# Binding a YtkA-like domain-containing protein: questions and answers

The target is a YtkA-like domain-containing protein from Pseudomonadota, and the binder is an 83-residue minibinder.

Target sequence: MKPFWLLAAMATLLTAPLAAQAEDHTGHTMPGMNHGADPHASHGQTGMFMRTVEVDGIAVTFHVMPTTPDMDHGGTHNLMVKFAQGGGEVMPTGANSKVIHPGDVEESHMLMKMGGWWMAGYDLSAQGAHQIMVLFMTDDGAKHFTGIWYPNEP

Starting binder sequence: NPANLTKEGPERFIQDILEDLFKKIEPVVKIVKKHAKKDGISKEEAFKMFMEELPIVLKGIGLKPSDFDYEGYKERIKKLFEE

Structure prediction before any mutation:
């Protein structure tokens, strides 16, 4: 039987990084891990970025929206990714994201499942094209890799 | 074609994931060693128990041992326990 402290310590490896400390007293910017409640993702809102690409028969939808007080995953923007095939939801066993910013600055984060979306925070305010990529594993053990440009191709 | 975004493709991405994970592993190993010492568990046994759980963690981030140089990664972690 494994000690409880071992299982607890190992579980932290699957969590998002601690939120950056803020100087104001309004509270924490990353209060917890995945919640069961669906994030505040919606379609058709003014200013939302959405792009869908296909890889290996899987539709990968990228949503990018500015960080808000009720949706803050660390950074200026939320990246939200959804996976579908044949009109149905695909549930990866795990997913990771990477962004190459203008000037070849790299940032990468595990995507955290929150409702029907897989999310991470990024700093996407720099002017120019950001290359956003996702690597995910389906339950058959296959890995899939795709990406898009935000907000436009260079 | 989005699959042509970078020439280094998924292999470079996998290495980035593993390095990010290793940075998180470093403080976790310190915690594991501290608790193991308090419970009279040797560094060697603590390392063994850690490595038994690591494939479960890898699966949670979308990887499996066959995706990379797992033995090399294991050796890097072993050195953390030996410190």
């Amino acid at each position: 039987m494994k000690p409880f402290w071992l299982l607890a310590a190992m579980a932290t490896l699957l969590t998002a990084p601690l939120a950056a400390q803020a100087e104001d007293h309004t509270g924490h910017t990353m209060p917890g891990m995945n919640h069961g409640a669906d994030p505040h993702a919606s379609h058709g809102q003014t200013g939302m970025f959405m792009r869908t690409v296909e890889v290996d028969g899987i539709a990968v939808t990228f949503h990018v929206m500015p960080t808000t007080p009720d949706m803050d995953h660390g950074g200026t923007h939320n990246l939200m990714v959804k996976f579908a095939q044949g009109g149905g939801e695909v549930m990866p066993t795990g997913a990771n994201s990477k962004v190459i910013h203008p000037g070849d600055v790299e940032e990468s984060h595990m995507l955290m499942k929150m409702g029907g979306w897989w999310m991470a925070g990024y700093d996407l305010s720099a002017q120019g094209a950001h290359q956003i990529m996702v690597l995910f594993m389906t339950d058959d053990g296959a890995k899939h890799f795709t990406g898009i440009w935000y907000p436009n191709e260079p | 074609n989005p699959a042509n975004l970078t020439k280094e493709g998924p292999e470079r991405f996998i290495q980035d994931i593993l390095e990010d994970l290793f940075k998180k592993i470093e403080p976790v190993v310190k915690i594991v060693k501290k608790h193991a010492k308090k419970d009279g568990i040797s560094k060697e046994e603590a390392f063994k128990m850690f490595m038994e759980e690591l494939p479960i963690v890898l699966k949670g981030i979308g990887l499996k041992p066959s995706d990379f140089d797992y033995e090399g990664y294991k050796e890097r972690i072993k050195k953390l326990f030996e410190e």

Every structure, contact and binding effect described here is computed, not measured at the bench.

## 1. L5F + I25R + E53D

Q: In the starting binder, the current lead, loop residue Leu5 makes a backbone hydrogen bond to the target's Gln131 and rests on its Trp149. Ile25, in helix 1, sits against target Leu13. Glu53, in helix 2, forms a salt bridge with target Lys2 and also touches Met10. Does L5F + I25R + E53D leave the predicted binding affinity of the binder intact?

A: No, predicted affinity drops by a large margin, and the lead stays as it is. The model finds no reliable placement for this variant, so no new contacts can be read. One plausible factor is I25R, which would bring a charged side chain to a spot where Ile25 met the greasy Leu13, but the three mutations are not separated.

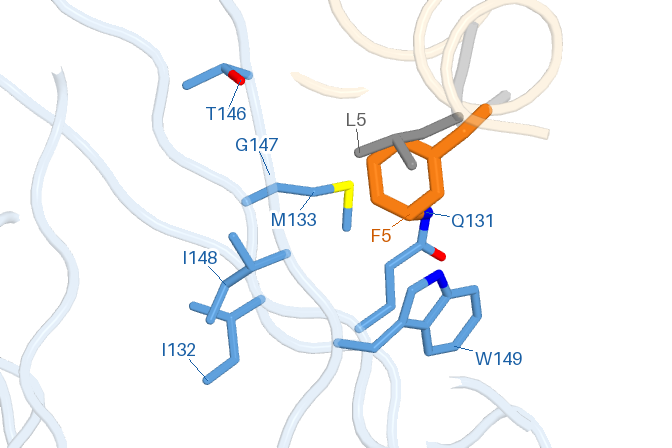
Close-up of L5F, with the old side chain gray, the new one orange and target residues including Gln131, Met133, Phe145-adjacent Thr146 and Trp149 blue. The close-ups each come from a single predicted structure, whose polar contacts are dashed; a bond that most other predictions lack is treated as absent in the text.

## 2. L21Q

Q: Leu21, in helix 1 of the binder, rests against the target's Leu13. Does L21Q undermine what the current lead is predicted to do well against the target?

A: No, it builds on it: the variant is predicted to bind better and becomes the current lead. The Gln21 side chain now hydrogen-bonds to the backbone of target Leu13. Elsewhere, binder Lys59 gains a backbone hydrogen bond to target Thr93, while Leu5 loses its contact with Trp149. The likely reason is that a polar side chain can use the target's exposed backbone here, which leucine cannot.

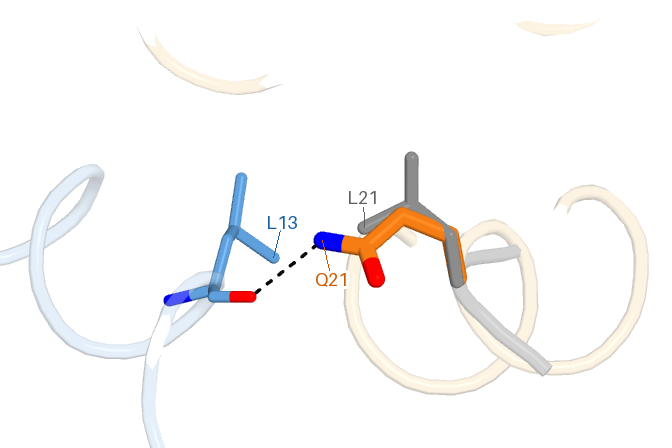
Close-up of L21Q beside target Leu13.

## 3. N4Y + L54N

Q: The binder's Asn4, in the N-terminal loop, has no lasting contact with the target, and Leu54, in helix 2, only grazes target Met10. True or false: the N4Y + L54N variant is predicted to bind the target less tightly than the current lead does?

A: True, it is predicted to bind far less tightly, and the lead is unchanged. Tyr4 does find target Trp149, and Asn54 still only grazes Met10. Phe50 gains target Leu13, but Lys59 loses its backbone hydrogen bond to Thr93 and Lys64 its contact with Met137. These modest shifts don't account for so large a drop.

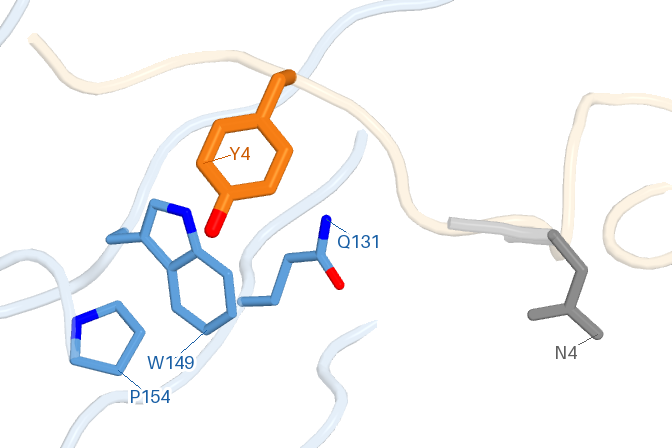
Close-up of N4Y, the old binder laid onto the new pose, with target residues Gln131, Trp149 and Pro154.

## 4. P2K + D67G

Q: Pro2, in the binder's N-terminal loop, has no lasting target contact. Asp67, in the loop after helix 2, forms a salt bridge with target Lys143. Is it true, as my colleague thinks, that the P2K + D67G variant is predicted to bind the target more poorly than the current lead? I would value your opinion.

A: Yes, your colleague is right: predicted binding is far poorer, and the lead stays. The model gives no trustworthy position for either new residue. Glycine has no side chain with which to pair with Lys143, which may contribute, though P2K could matter as much.

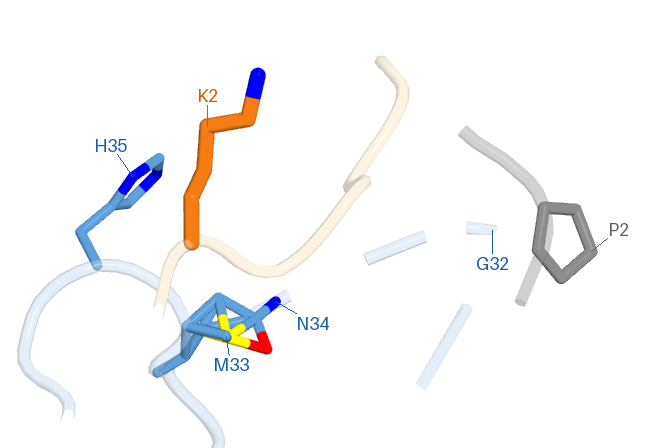
Close-up of P2K, the variant laid onto the earlier design's pose, with target residues Gly32, Met33, Asn34 and His35.

## 5. K64L

Q: Lys64, in the loop after helix 2 of the binder, touches target Met137, and its side chain hydrogen-bonds to the backbone of target Gly141. It also sits near Lys143, which carries the same charge. Could you please describe how the K64L variant is predicted to fare against the target compared with the current lead?

A: It is predicted to fare far worse, so the lead is kept. No dependable pose emerges, and Leu64's contacts stay unknown. Leucine's side chain cannot form the hydrogen bond to Gly141, which probably matters, since this is the only mutation.

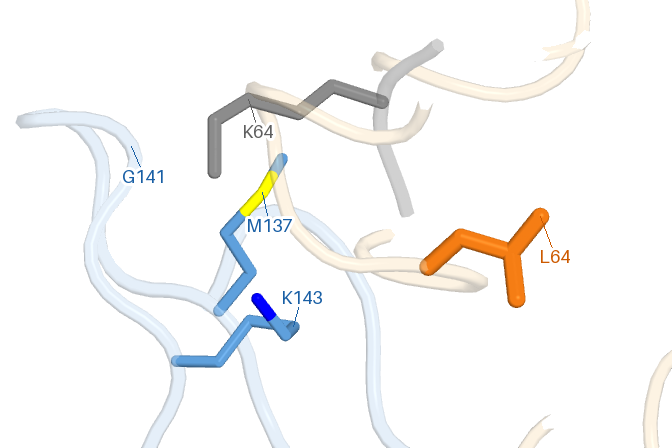
Close-up of K64L, the variant laid onto the earlier design's pose, with target residues Met137, Gly141 and Lys143.

## 6. K64Y

Q: The same binder residue, Lys64, with the same contacts to Met137 and Gly141, is now replaced by an aromatic one. Does K64Y leave the predicted binding affinity intact?

A: No, predicted affinity again drops sharply, and the lead stands. The model is once more unsure where the binder sits. Tyrosine can hydrogen-bond, so that ability alone seems not to be enough. Perhaps the slender, flexible lysine chain suits the spot in a way that neither leucine nor a rigid ring does.

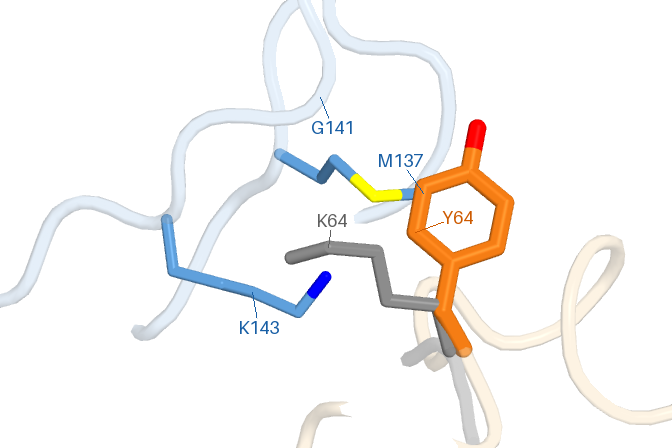
Close-up of K64Y with target residues Met137, Gly141 and Lys143.

## 7. F13W + I61G

Q: Phe13, in helix 1 of the binder, lies against seven target residues: Asn96, Ser97, Lys98, Met133, Val134, Leu135 and Phe145. Ile61, at the end of helix 2, makes a backbone hydrogen bond to target Asn96 and touches Met110. Does F13W + I61G undermine what the current lead is predicted to do well?

A: Yes, it undermines it badly in the prediction, and the lead is retained. Trp13 keeps every contact but Asn96. Gly61 keeps its backbone hydrogen bond but loses Met110, as expected of a residue with no side chain. Val57 also leaves target Met10, and Lys59 loses its backbone bond to Thr93. Which mutation costs more is unresolved.

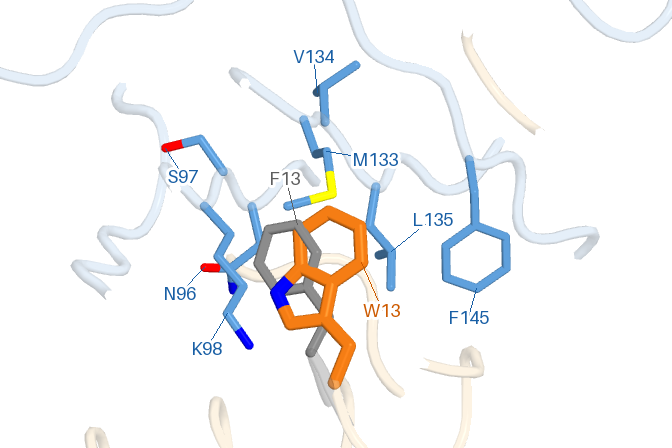
Close-up of F13W with the target residues around it, from Asn96 to Phe145.

## 8. G62Y + L63I

Q: In the loop after helix 2, the binder's Gly62 brushes target Thr93, Gly94, Met137 and Lys143, and Leu63 brushes the last two. True or false: the G62Y + L63I variant is predicted to bind the target less tightly than the current lead does?

A: True, it is predicted to bind much less tightly, and the lead remains. Yet Tyr62 gains contacts with target Gly94, Ala95, Met110 and Trp118, and its side chain hydrogen-bonds to the backbone of Leu111. Ile63 has no lasting contact. Elsewhere, Phe13 loses Val134, Val57 loses Met10, and Lys24 loses its hydrogen bond to the backbone of Thr15. A ring where there was no side chain may push neighboring parts out of place.

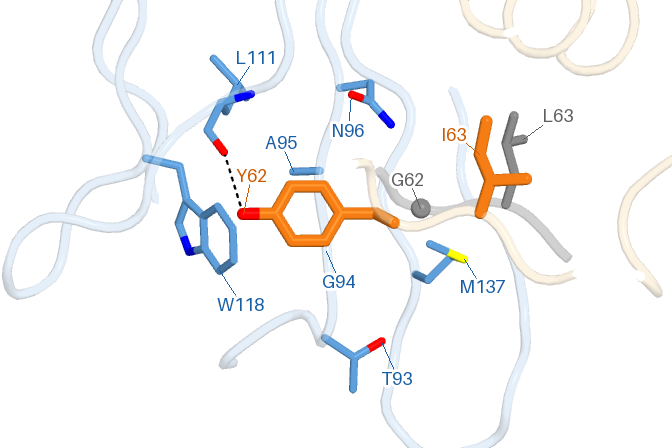
Close-up of G62Y and L63I with target residues including Gly94, Ala95, Leu111 and Trp118.

## 9. A3S + P10M + I56K

Q: Pro10, at the start of helix 1 in the binder, touches target Phe145. Ala3, in the N-terminal loop, and Ile56, in helix 2, have no lasting target contact. Is it true, as my colleague thinks, that the A3S + P10M + I56K variant is predicted to bind more poorly than the current lead? I would value your opinion.

A: No, it is predicted to bind better, and all three mutations pass into the new lead. Met10 reaches target Leu135 and Lys143 as well as Phe145, while Ser3 and Lys56 still have no lasting contact. Nearby, Asn4 gains Ile100 and a side-chain hydrogen bond to Gln131, and Leu5 gains Gly147. Methionine's longer, flexible side chain probably explains the wider contact at position 10, but the credit for the improvement can't be divided.

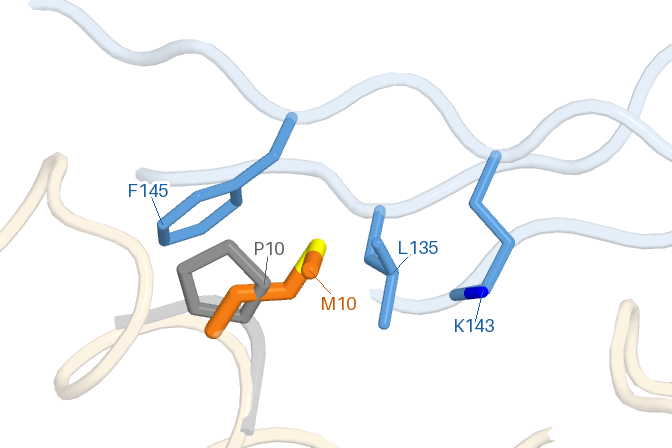
Close-up of P10M with target residues Leu135, Lys143 and Phe145.

## 10. L5F + M10L + Q21L

Q: The binder's Leu5 now touches target Met133, Phe145, Thr146 and Gly147. Met10 touches Leu135, Lys143 and Phe145, and the Gln21 side chain hydrogen-bonds to the backbone of Leu13. Could you please describe how the L5F + M10L + Q21L variant is predicted to fare compared with the current lead?

A: It is predicted to fare worse, and the lead is unchanged. Phe5 keeps all four of its contacts. Leu10 loses Lys143, and Leu21 touches Leu13 without the hydrogen bond, which a leucine side chain cannot make. Ile14 also loses Lys143, and Lys59 its backbone bond to Thr93. The three mutations share the blame.

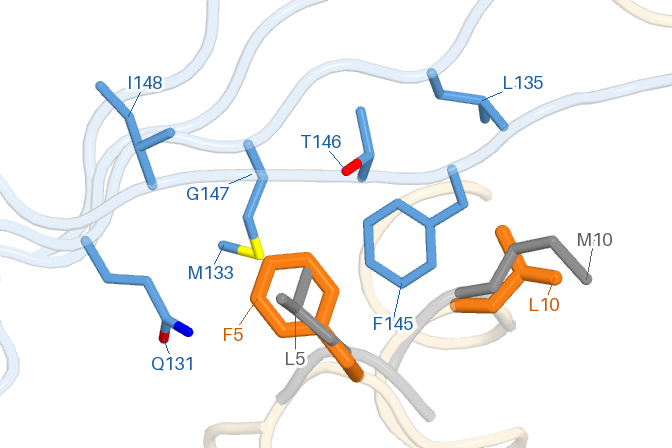
Close-up of L5F and M10L with target residues including Met133, Leu135, Phe145 and Gly147.

## 11. N1P + D20N

Q: Asn1, at the start of the binder, makes a backbone hydrogen bond to target Gln131. The side chain of Asp20, in helix 1, hydrogen-bonds to target Ser108. Does N1P + D20N leave the predicted binding affinity of the binder intact?

A: No, predicted affinity actually increases, and both mutations enter the new lead. Pro1 makes its backbone hydrogen bond to target Trp149 instead, and neighboring Pro2 now touches Gln131, Gly147 and Ile148. Asn20 keeps the bond to Ser108 and adds one to that residue's backbone. Asparagine's uncharged amide may suit this polar spot better than a carboxylate, though N1P may deserve part or all of the credit.

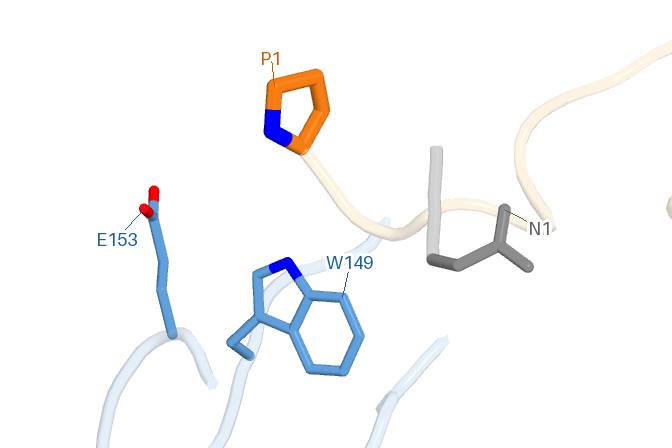
Close-up of N1P, the old binder laid onto the new pose, with target residues Trp149 and Glu153.

## 12. R12K + F13W + V32I

Q: All three binder residues lie in helix 1. Arg12 forms a salt bridge with target Glu106, near the like-charged Lys98. Phe13 has its seven contacts, and Val32 touches target Trp5 and Leu6. Does R12K + F13W + V32I undermine what the current lead is predicted to do well?

A: Yes, predicted binding is far worse, and the lead holds. Lys12 has no lasting contact, so the salt bridge is gone. Trp13 loses Phe145, while Ile32 adds Ala9. At the N-terminus, Pro1 loses its bond to Trp149, and Pro2 loses Gly147 and Ile148. The lost salt bridge is a likely contributor, but not an isolated one.

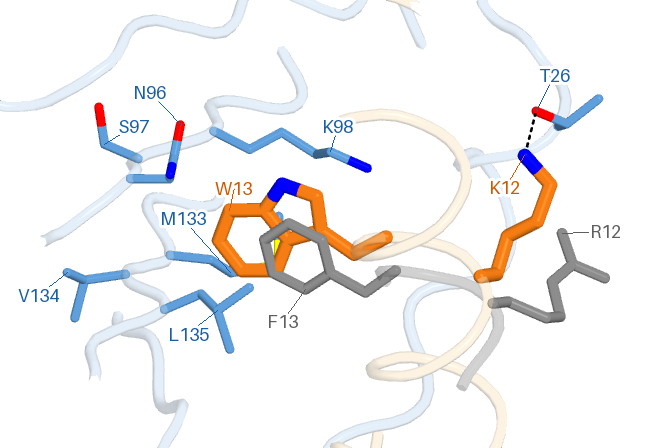
Close-up of F13W and R12K with target residues including Asn96, Lys98, Met133 and Leu135.

## 13. F13W + E53F + K59R

Q: Phe13 is as before. Glu53, in helix 2 of the binder, forms a salt bridge with target Lys2 and touches Leu7 and Met10. Lys59, also in helix 2, makes a backbone hydrogen bond to Thr93 and touches Thr93 and Met137. True or false: the F13W + E53F + K59R variant is predicted to bind less tightly than the current lead does?

A: True, it is predicted to bind far less tightly, and the lead stays. Trp13 keeps all seven contacts here. Phe53 adds Leu6 but, being uncharged, cannot keep the salt bridge. Arg59 keeps only Met137. Gln21 loses its hydrogen bond to Leu13, Asn20 its bond to the Ser108 side chain, and Ile14 its contact with Leu135.

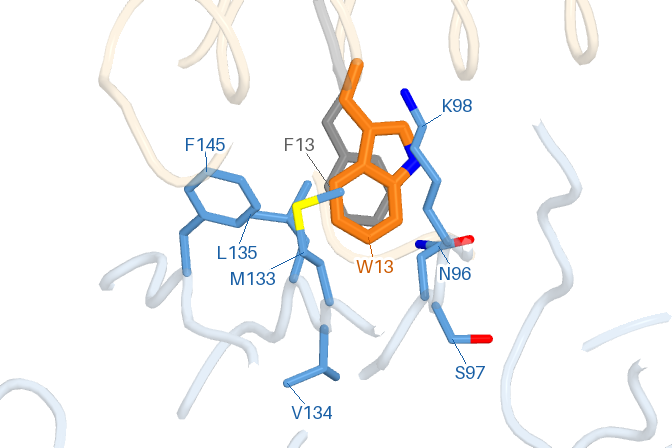
Close-up of F13W, in the variant with E53F and K59R, with target residues Asn96 to Lys98, Met133 to Leu135 and Phe145.

## 14. N4I + I61Q

Q: The binder's Asn4 now touches target Ile100, Gln131 and Met133, with both backbone and side-chain hydrogen bonds to Gln131. Ile61 makes its backbone bond to Asn96 and touches Met110. Is it true, as my colleague thinks, that the N4I + I61Q variant is predicted to bind more poorly than the current lead? I would value your opinion.

A: Yes, your colleague is right: it is predicted to bind worse, and the lead is kept. Ile4 holds Ile100 and Met133 but loses both bonds to Gln131. Gln61 keeps its earlier contacts and adds Leu14. Pro1 loses its bond to Trp149, and Leu5 loses Met133. Isoleucine's side chain cannot hydrogen-bond, a plausible part of the cost.

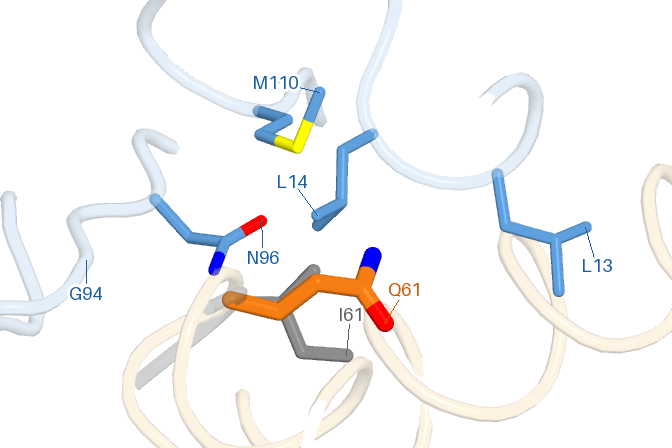
Close-up of I61Q with target residues Leu13, Leu14, Gly94, Asn96 and Met110.

## 15. L5I + F13T

Q: The binder's Leu5 touches target Met133, Phe145, Thr146 and Gly147, and Phe13 has its seven contacts. Could you please describe how the L5I + F13T variant is predicted to fare compared with the current lead?

A: It is predicted to fare worse, and the lead is unchanged. Thr13 keeps only Lys98, Leu135 and Phe145, and Ile5 loses Gly147. Pro1 trades its bond to Trp149 for contact with Pro154, and Pro2 loses Gln131 and Gly147. Threonine is much smaller than phenylalanine, which fits the thinner contact at position 13.

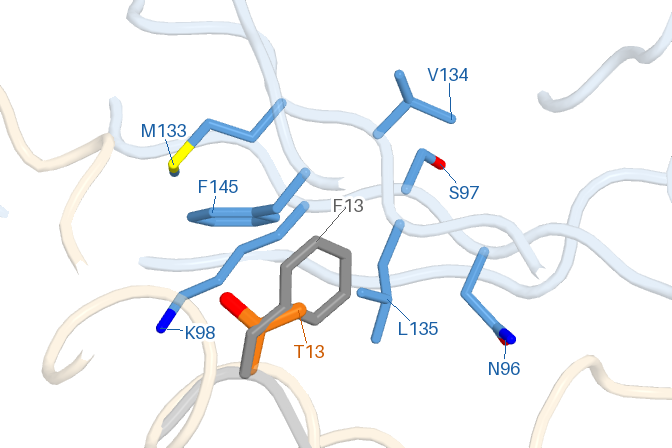
Close-up of F13T with target residues Asn96 to Lys98, Met133 to Leu135 and Phe145.

## 16. P1S + S3P + N20D

Q: Pro1 makes a backbone hydrogen bond to target Trp149. Ser3 bonds to Gln131 through both backbone and side chain, and the Asn20 side chain bonds to Ser108 and its backbone. Does P1S + S3P + N20D leave the predicted binding affinity of the binder intact?

A: Yes, predicted affinity is about the same, and with no gain the lead stays. Ser1 only skims Trp149, Pro3 touches Gln131 and Trp149, and Asp20 keeps one bond to Ser108. Asn4 loses its backbone bond to Gln131. Pro3's new nonpolar contact may offset some of the lost hydrogen bonds.

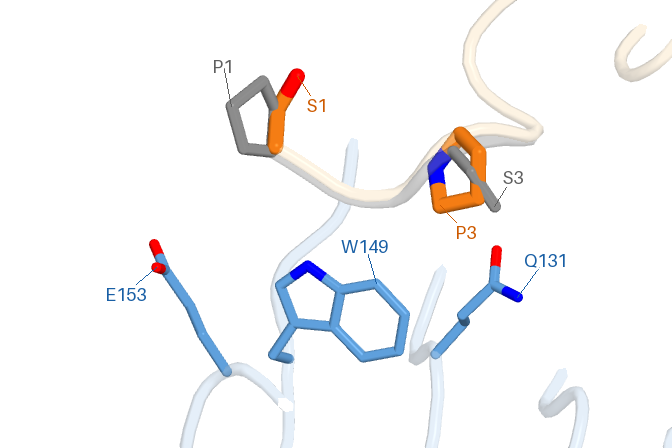
Close-up of S3P and P1S with target residues Gln131, Trp149 and Glu153.

## 17. N4K

Q: The binder's Asn4 touches target Ile100, Gln131 and Met133 and has two kinds of hydrogen bond to Gln131. Does N4K undermine what the current lead is predicted to do well?

A: No, it keeps pace: predicted binding is about equal, and the lead is retained. Lys4 holds Ile100, Met133 and the backbone bond to Gln131, losing only the side-chain bond and contact there. Pro1 swaps its bond to Trp149 for contact with Trp149 and Pro154, while Pro2 loses Gln131 and Gly147. The surviving contacts at position 4 probably cushion the change.

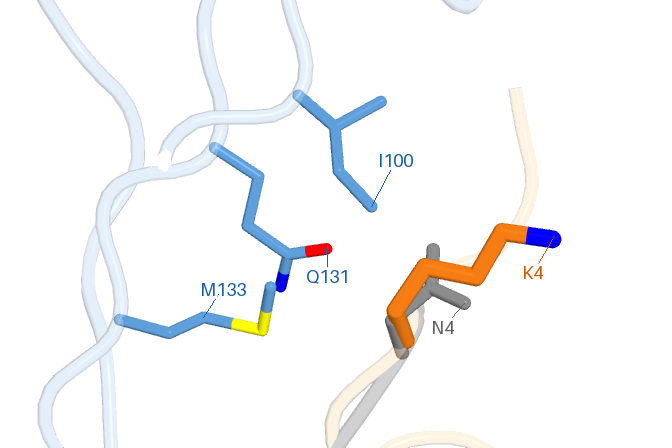
Close-up of N4K with target residues Ile100, Gln131 and Met133.

## 18. I14G + E52L

Q: Ile14, in helix 1 of the binder, touches target Leu135 and Lys143. Glu52, in helix 2, forms a salt bridge with target Lys2. True or false: the I14G + E52L variant is predicted to bind the target less tightly than the current lead does?

A: True, it is predicted to bind far less tightly. Gly14 barely reaches Leu135, and Leu52 has no lasting contact. Ile17 gains Leu135, but Pro1 loses its bond to Trp149, Pro2 loses Gln131 and Gly147, and Lys56 ends up near like-charged Lys2. Both mutations remove a side chain's main interaction, one nonpolar and one ionic, and their costs can't be told apart.

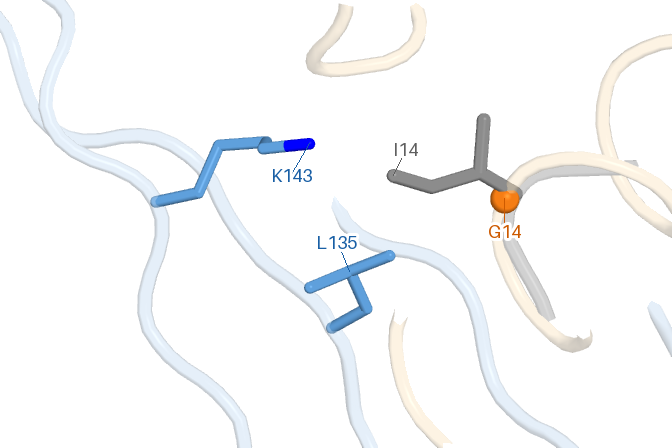
Close-up of I14G with target residues Leu135 and Lys143.

## The best design

The lead after N1P + D20N is the best overall. It differs from the start by N1P, A3S, P10M, D20N, L21Q and I56K, and is predicted to bind far better.

Final binder sequence: PPSNLTKEGMERFIQDILENQFKKIEPVVKIVKKHAKKDGISKEEAFKMFMEELPKVLKGIGLKPSDFDYEGYKERIKKLFEE

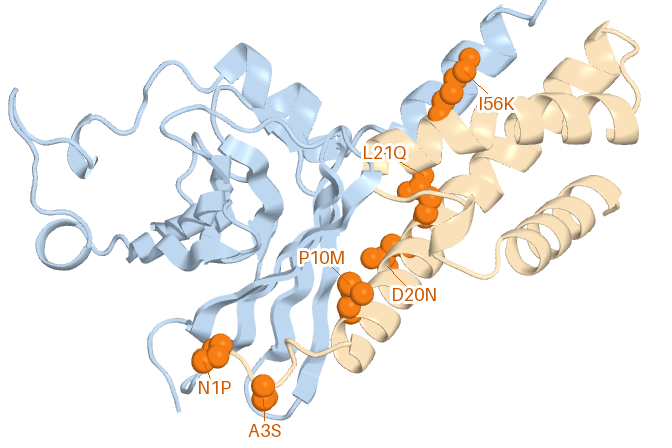
The whole final complex, target pale blue and binder pale orange, with the side chains that differ from the start as orange spheres.

## What this target wants from a binder

The predictions favor a nonpolar core on helix 1. Phe13 is its broadest contact: tryptophan there came with far worse results three times and threonine with a worse one, always alongside other mutations. Ile14 seems worth keeping beside it, and methionine at position 10 looks better than proline or leucine, with the same doubt.

The clearest lessons come from single mutations. Position 21 favors glutamine, whose side chain can bond to the backbone of target Leu13. Position 64 favors lysine; leucine and tyrosine both fail badly in the predictions. Position 4 tolerates asparagine or lysine, while tyrosine and isoleucine appeared only in weaker combinations.

Charge is best matched to the target's own: Glu52 and Glu53 to Lys2, Asp67 to Lys143, and Arg12 to Glu106. Every variant that altered one of these was predicted to be far worse, though never by that change alone. Asn20 suits Ser108, but aspartate there, with two other mutations, did about as well.

In the N-terminal loop, Pro1 and Pro2 lie along the strand holding Gln131 and the stretch from Gly147 to Trp149, and Ser3 adds hydrogen bonds to Gln131. What the predictions advise against is bulk at Gly62, trimming Ile61 to glycine, and counting contacts alone: several variants gained some and still fared far worse.